# Designing an antibody Fv against a DUF3791 domain-containing protein

The target is a DUF3791 domain-containing protein from Bacteroidales.

Target sequence: MSRDNDISYFVSFCIEQYKKAKGMDGAETASLFFSSGVASYLADNFDVLHTQSRQWLIEEIEAKIEGRESR

Starting Fv, numbered sequentially along each chain: VH: EVQLVESGGGLVQPGGSLRLSCAASGFSISDHAIHWVRQAPGKGLEWVASIVPLIGYSSYADSVKGRFTISADTSKNTAYLQMNSLRAEDTAVYYCARQRYSDRGGPLGIYFEYWGQGTLVTVSS VL: DIQMTQSPSSLSASVGDRVTITCRASQSISNYLAWYQQKPGKAPKLLIYSASRLQSGVPSRFSGSRSGTDFTLTISSLQPEDFATYYCQQGYGAPLTFGQGTKVEIK

Predicted complex (target, then binder):
Amino acid sequence: MSRDNDISYFVSFCIEQYKKAKGMDGAETASLFFSSGVASYLADNFDVLHTQSRQWLIEEIEAKIEGRESR
Amino acid sequence: EVQLVESGGGLVQPGGSLRLSCAASGFSISDHAIHWVRQAPGKGLEWVASIVPLIGYSSYADSVKGRFTISADTSKNTAYLQMNSLRAEDTAVYYCARQRYSDRGGPLGIYFEYWGQGTLVTVSS
Amino acid sequence: DIQMTQSPSSLSASVGDRVTITCRASQSISNYLAWYQQKPGKAPKLLIYSASRLQSGVPSRFSGSRSGTDFTLTISSLQPEDFATYYCQQGYGAPLTFGQGTKVEIK
Repeated sequence: MSRDNDISYFVSFCIEQYKKAKGMDGAETASLFFSSGVASYLADNFDVLHTQSRQWLIEEIEAKIEGRESR
Repeated sequence: EVQLVESGGGLVQPGGSLRLSCAASGFSISDHAIHWVRQAPGKGLEWVASIVPLIGYSSYADSVKGRFTISADTSKNTAYLQMNSLRAEDTAVYYCARQRYSDRGGPLGIYFEYWGQGTLVTVSS
Repeated sequence: DIQMTQSPSSLSASVGDRVTITCRASQSISNYLAWYQQKPGKAPKLLIYSASRLQSGVPSRFSGSRSGTDFTLTISSLQPEDFATYYCQQGYGAPLTFGQGTKVEIK
């Protein structure tokens, strides 16, 4: 299987989960992920991030959007 | 109390098959990465496979790719390792382990916090 | 793949000794390093994660440190229950890899 497909699925999964958690529309969420650099962050760190819990990912994404350092 | 209990080990001939089970209690496997780690007699630890049920993702060590399949049945709160085309070098105690998660925003990294007792697989003529 | 080179392979020590075990990663793994203790016939037990963070319930005589790709587990004053085999493990990504282990034996 393609690693790029796995990474793309993970980023899409995160967009969907964040959308649902924040009550945002999909285009708005996707635009936010790309403009904030979160999409790149998730893709670049797939190997470590993809095993984290849903709630952990939502909190990490929110922190990155706000410009806070990872804990 | 978090517990993992492996079962399904035993004696099998080369080329044979065996399915290991990892029954989880005290948490839902749908929310956690589950890993299989093996240890040949008198040897060190070797990661075998991982499953992340949340996103439906599995990964395997090169030594077992194409022969082993990790899966999860969330309705039974159990992970499985299907082992086909077994070889003598697959002889080991097989542990299942749950990845450590922190509360909100904890440190990154893949670490094995909870382990089962292990189940012995012996591949011999 | 990331190789973890652990040293020494074994050591003999007395109760009360300061013991140091090292582990080197073949490439940067940030601080994504765990240490485990394993006694005969038992599953490994997580001691240290994130290179230096102590797992809950682990005695404070255990500590971990990092310098670049070199990682160290220190037992400040060895106790009878500490005679075991110790493993490092990189948690950076699959394939997840372990050092070959260090057996700490009674002198």

All structures and binding effects here are model predictions, and experiments might show something different.

## 1. VL Y32R

The mutation VL Y32R, in CDR-L1, is predicted to leave binding about the same. The tyrosine packs against target V48, whereas the arginine hydrogen bonds to target N45. Elsewhere, CDR-H3 gains contacts with target N45, T51 and Q52. Trading a hydrophobic contact for a polar one seems to be an even exchange, and the starting design remains the parent sequence.

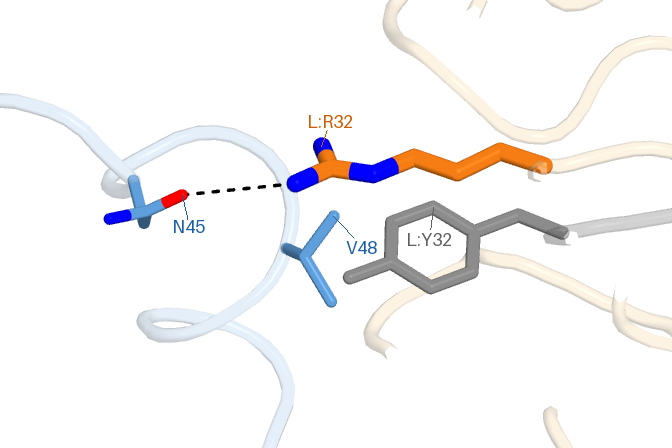
VL Y32R beside target N45 and V48, with the old side chain in gray, the new one in orange and target residues in blue. Throughout, dashed lines are the polar contacts of just the one model drawn; the description keeps to bonds found in a majority of the models.

## 2. VH P107E

In CDR-H3, VH P107E is predicted to diminish binding. The proline only grazes target R71, the C-terminal residue. A glutamate could in principle pair with that arginine, but this candidate has no reliable modelled pose, so contacts cannot explain the loss. The proline stays.

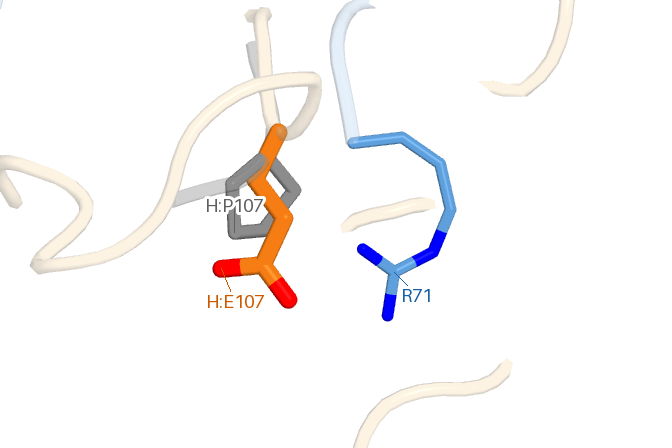
VH P107E, shown with target R71.

## 3. VH Y57N

Predicted binding holds steady with VH Y57N, in CDR-H2. The tyrosine lies against target D6, F46 and H50. The smaller asparagine reaches only H50, packing against it and adding a hydrogen bond. That bond may make up for the lost surface, which suggests that an aromatic ring is optional here. The parent sequence is unchanged.

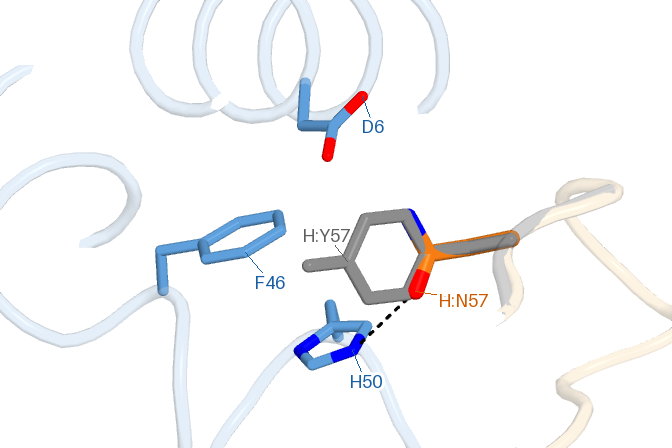
VH Y57N near target D6, F46 and H50.

## 4. VH Y101R and R104Q

Together, the CDR-H3 mutations VH Y101R and R104Q are predicted to diminish binding. In the parent sequence, VH Y101 hydrogen bonds to the backbone of target T51 and packs against the target loop residues Q52 and S53, while VH R104 rests on target E59. The candidate's pose is too uncertain to read new contacts from. Losing the ring may matter, but the two effects cannot be separated, and neither mutation is kept.

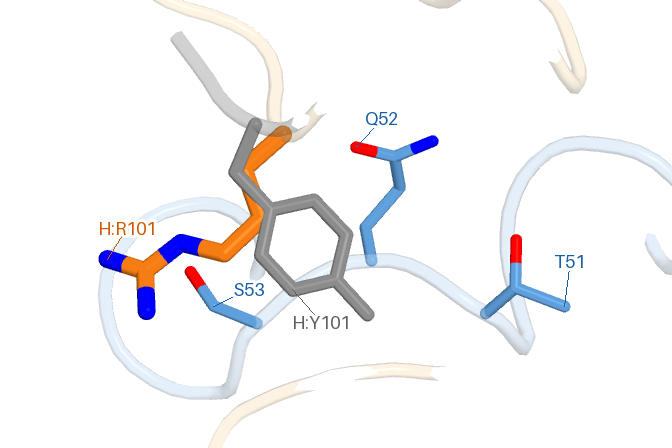
VH Y101R with target T51, Q52 and S53.

## 5. VH Y57I and Y101W

Combining VH Y57I in CDR-H2 with VH Y101W in CDR-H3 is predicted to boost binding. The isoleucine covers target D6, F46 and H50, as the tyrosine did. The tryptophan keeps the packing on target S53 but gives up the old contacts with T51 and Q52.

Other residues step in: VH Q99 packs against target T51, VH S102 hydrogen bonds to target Q52, and VL A94 makes a backbone hydrogen bond with target D47. The gain may come from this resettling of the interface, though neither mutation can take the credit alone. Both enter the parent sequence.

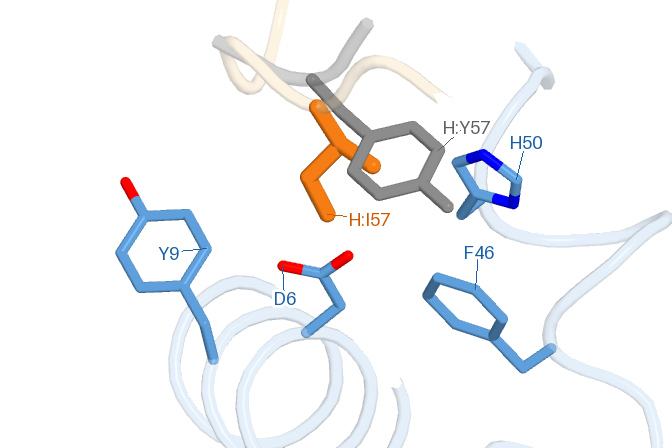
VH Y57I among target D6, Y9, F46 and H50.

## 6. VH V52T

VH V52T, in CDR-H2, makes little difference to predicted binding. Valine packs against target H50 and T51, and threonine retains only H50. Elsewhere, VH S102 gains a backbone hydrogen bond with target W56. Threonine has nearly the same branched shape as valine, which probably explains why its hydroxyl is tolerated. The parent sequence keeps valine.

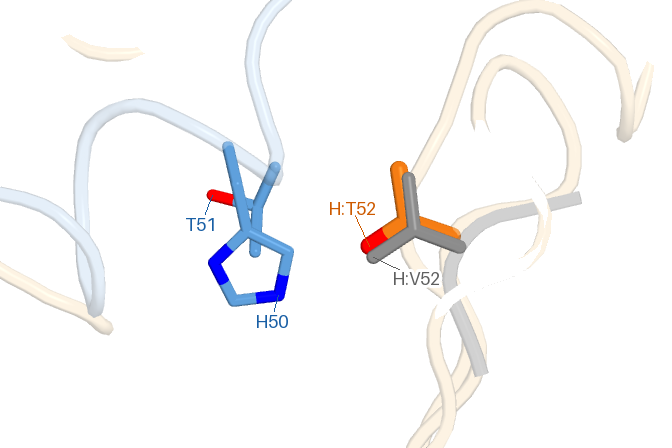
VH V52T next to target H50 and T51.

## 7. VH V52N

At the same position, VH V52N is predicted to diminish binding. Asparagine replaces the valine's packing with hydrogen bonds to the backbone of target H50 and Q52. VH I55 shifts from target H50 toward Y9 and F10, and VH S59 gains a hydrogen bond to target H50. Meanwhile, VL Y32 loses target V48 and VL A94 loses target D47.

Since threonine is tolerated, polarity alone is an unlikely cause. A compact, beta-branched shape may seat the Fv better than an amide does, even with the extra hydrogen bonds. The mutation is dropped.

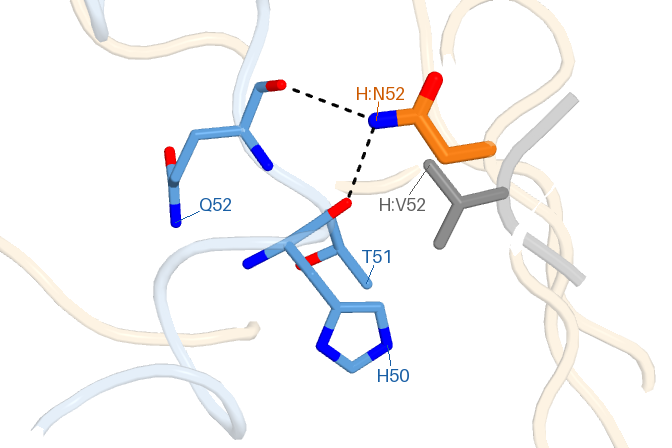
VH V52N with target H50, T51 and Q52.

## 8. VH L54V

Shortening a CDR-H2 side chain with VH L54V leaves predicted binding essentially unchanged. Leucine packs against target F13 and R54, while valine reaches only F13. The packing of VH Q99 on target T51 also disappears. These contacts appear to contribute little, and the parent sequence retains leucine.

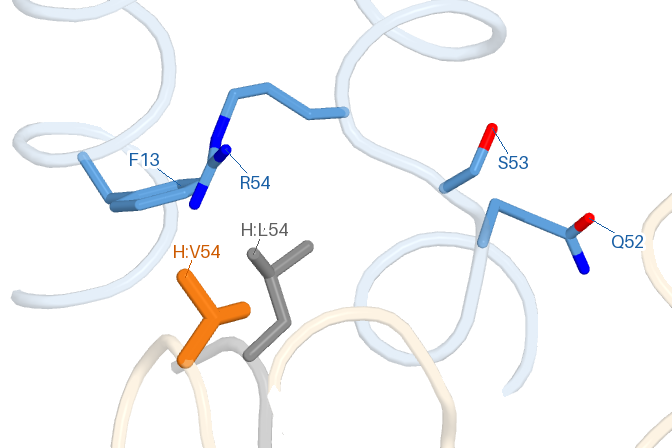
VH L54V near target F13, Q52, S53 and R54.

## 9. VH L108P

The CDR-H3 mutation VH L108P is predicted to boost binding greatly. Leucine lies on a hydrophobic patch formed by the target's helical residues V48, L49 and W56. Proline keeps that packing, extends it to target Q52 and makes a backbone hydrogen bond with Q52. Nearby, VH G106 gains a backbone hydrogen bond with target W56.

The gain comes despite lost contacts between VH Q99 and target T51, VL Y32 and target V48, and VL A94 and target D47. Proline's ring restricts the backbone, so it plausibly holds this glycine-rich loop in a shape that fits the patch. This candidate becomes the parent sequence.

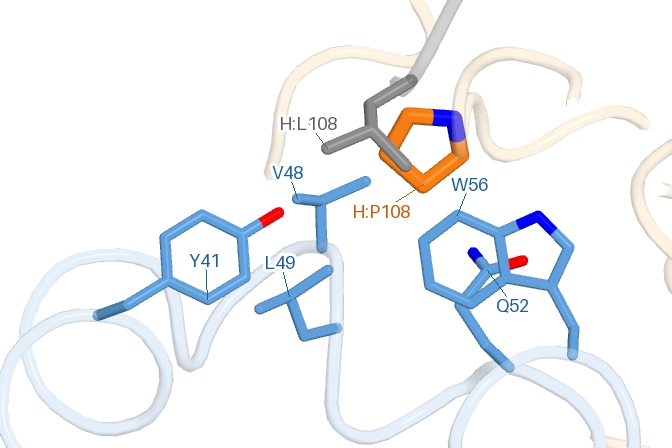
VH L108P among target Y41, V48, L49, Q52 and W56.

## 10. VH P107E and VL Y32R

Pairing VH P107E with VL Y32R has no clear effect on predicted binding. VH P107 brushes target W56 and R71, and the glutamate finds no stable partner. VL Y32 has no persistent contact in this parent sequence, and the arginine only skims target V48.

VH P107E alone was unfavorable in the starting design. The intervening mutations or the accompanying arginine could account for the difference, which shows why a mutation must be judged in context. Neither is carried forward.

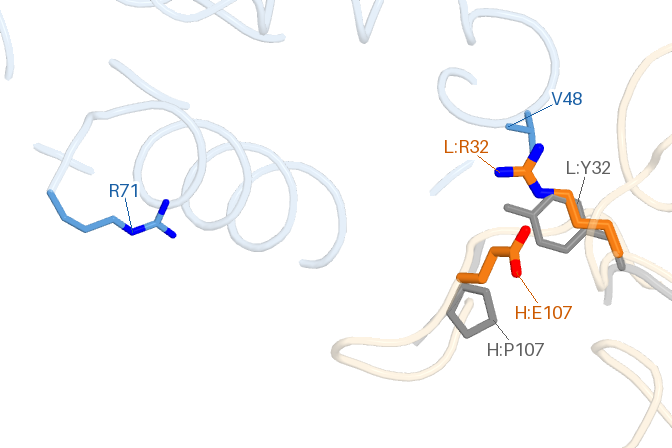
VH P107E and VL Y32R, with target V48 and R71.

## 11. VH G106F

With VH G106F in CDR-H3, predicted binding stays level. The backbone hydrogen bond with target W56 survives, as it can when a bond needs no side chain, and the new ring packs against target R71. VH P107 also packs on that arginine, and VH R104 on target Q55. Contact with a chain terminus, which is often mobile, may be worth little. Glycine is retained.

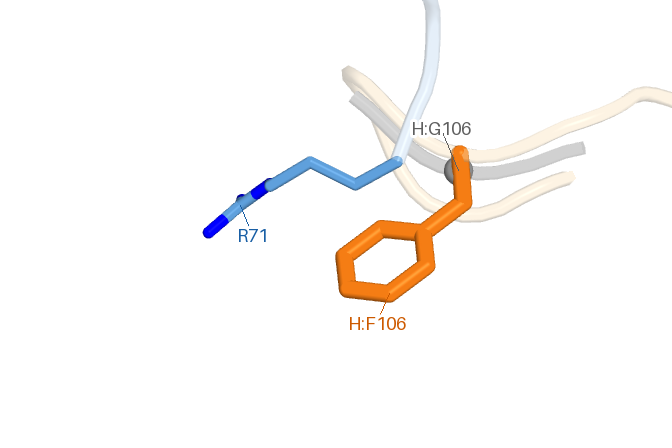
VH G106F beside target R71.

## 12. VH L54N

VH L54N is predicted to neither boost nor diminish binding. Where leucine packs against target F13 and R54, the polar asparagine makes only glancing contact. Together with the valine result, this suggests that VH position 54 supplies little binding energy despite lying next to an aromatic residue. The parent sequence stands.

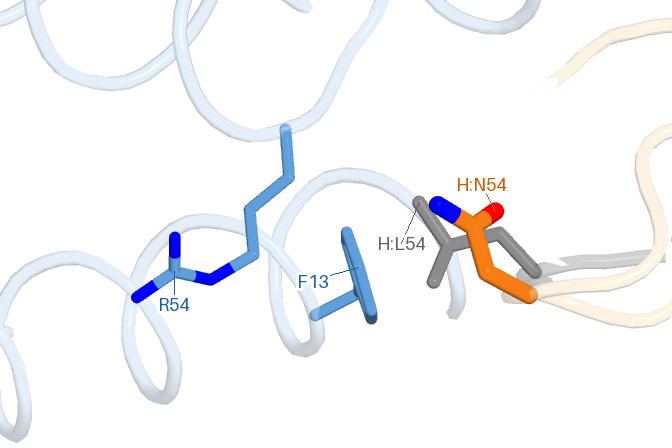
VH L54N with target F13 and R54.

## 13. VH R104P

Predicted binding is much the same after VH R104P, in CDR-H3. The arginine packs against target E59 and forms a salt bridge with it. Proline only lightly meets target W56 and E59, while VH P107 gains packing on target R71. Salt bridges open to water often yield little net energy, which may be why this one is dispensable. The arginine stays.

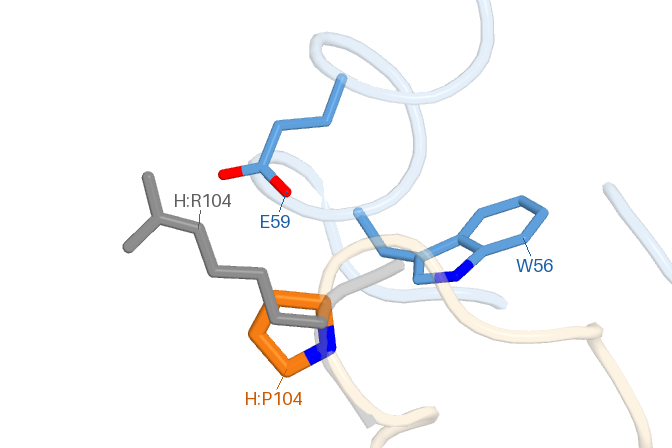
VH R104P near target W56 and E59.

## 14. VH D103L

One residue earlier in the loop, VH D103L is predicted to diminish binding. The aspartate has only faint contact with target W56, whereas leucine packs against target Q55. VH P107 gains target R71 and VL A94 regains target D47. However, VH S102 loses both its hydrogen bond to target Q52 and its packing on W56, and VH R104 loses its salt bridge.

Because that salt bridge seems dispensable, the disturbance around VH S102 is the likelier cause. The aspartate may support the loop's shape, and it remains in the parent sequence.

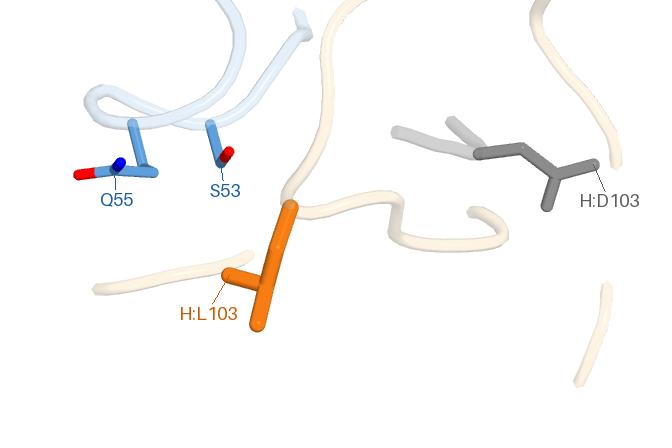
VH D103L with target S53 and Q55, the old binder overlaid on the new pose.

## 15. VH P108M

VH P108M is predicted to diminish binding sharply. Methionine still covers target V48, L49 and W56, but it lacks the proline's packing and backbone hydrogen bond at target Q52. The bond between VH G106 and target W56 is also lost, while the VL contacts with target V48 and D47 return.

This closely resembles the pattern with leucine. Both flexible hydrophobic side chains reach the patch and fare much worse than proline, which supports the inference that backbone shape is decisive. Proline is kept.

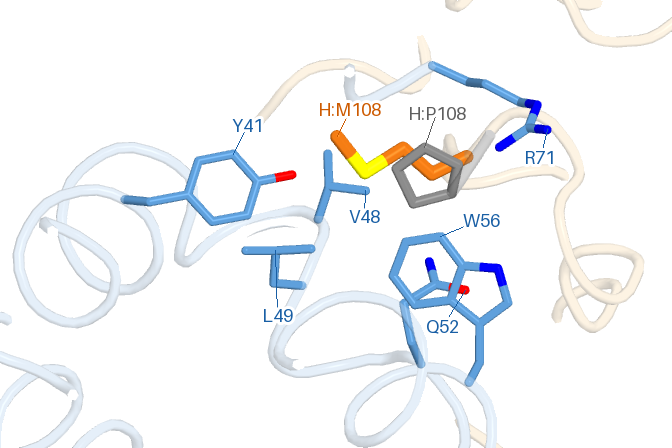
VH P108M among target Y41, V48, L49, Q52, W56 and R71.

## 16. VH L54I and G105F

Made together, VH L54I in CDR-H2 and VH G105F in CDR-H3 leave predicted binding roughly where it was. Isoleucine keeps the leucine's packing on target F13 but loses R54. The glycine grazes target R71, and the phenylalanine merely grazes E59 instead. The added ring apparently finds no surface to settle on, and neither mutation is adopted.

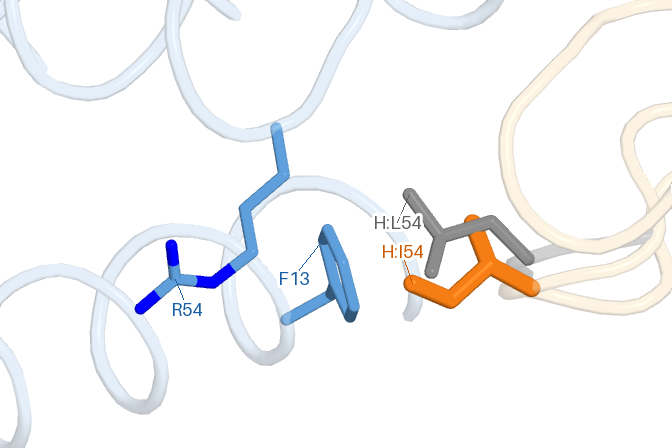
VH L54I beside target F13 and R54.

## 17. VL A94F

In CDR-L3, VL A94F is predicted to boost binding. The alanine makes no lasting contact in the parent sequence. Phenylalanine packs against target D47, H50 and T51 and restores the backbone hydrogen bond with D47, while VL Y32 again packs on target V48. The ring probably fills space along this helical surface that alanine cannot reach, bringing VL back against the target. The mutation is kept.

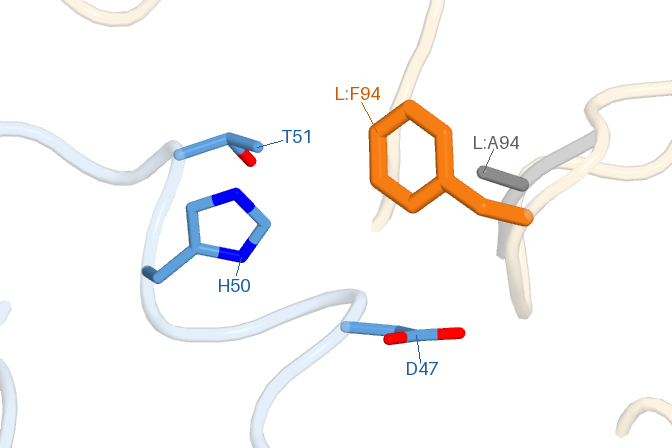
VL A94F against target D47, H50 and T51.

## What the predictions favor

The best design carries VH Y57I, Y101W and L108P with VL A94F. It is predicted to bind far better than the starting Fv, and its modelled interface is confident.

Final sequence: VH: EVQLVESGGGLVQPGGSLRLSCAASGFSISDHAIHWVRQAPGKGLEWVASIVPLIGISSYADSVKGRFTISADTSKNTAYLQMNSLRAEDTAVYYCARQRWSDRGGPPGIYFEYWGQGTLVTVSS VL: DIQMTQSPSSLSASVGDRVTITCRASQSISNYLAWYQQKPGKAPKLLIYSASRLQSGVPSRFSGSRSGTDFTLTISSLQPEDFATYYCQQGYGFPLTFGQGTKVEIK

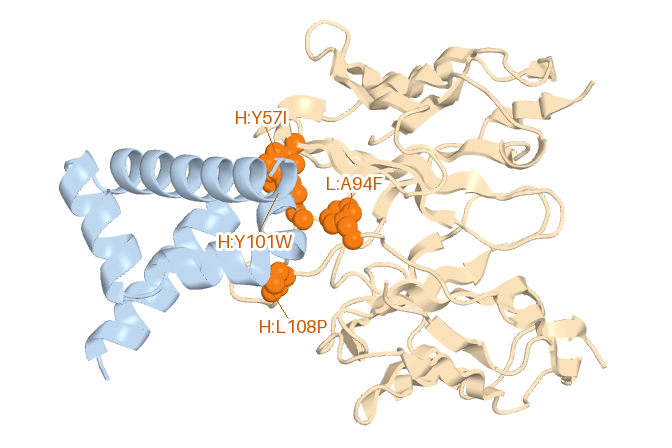
The final complex, with the target in pale blue, the binder in pale orange and the side chains that differ from the start as orange spheres.

The predictions favor, above all, a well-shaped CDR-H3 over target V48, L49, Q52 and W56. Proline at VH 108 is strongly preferred to leucine or methionine. Around it, VH I110 packs on target V48, and hydrogen bonds link VH Q99 to target T51, VH S102 and G109 to target Q52, and VH D103 and G106, through backbone bonds, to target W56.

The neighboring target surface, around D47, H50 and T51, favors close packing: an aromatic ring at VL 94 and a small beta-branched residue at VH 52. Isoleucine at VH 57, against target D6, F46 and H50, and tryptophan at VH 101, against target S53, are supported only as a pair. VH 54 and VH 104 tolerate varied side chains, and added bulk at VH 105 or 106 shows no predicted benefit.

The changes to avoid are asparagine at VH 52, leucine at VH 103, the VH Y101R and R104Q pair and, in the starting background, glutamate at VH 107. Most of all, the predictions argue against trading the proline at VH 108 for a flexible hydrophobic side chain.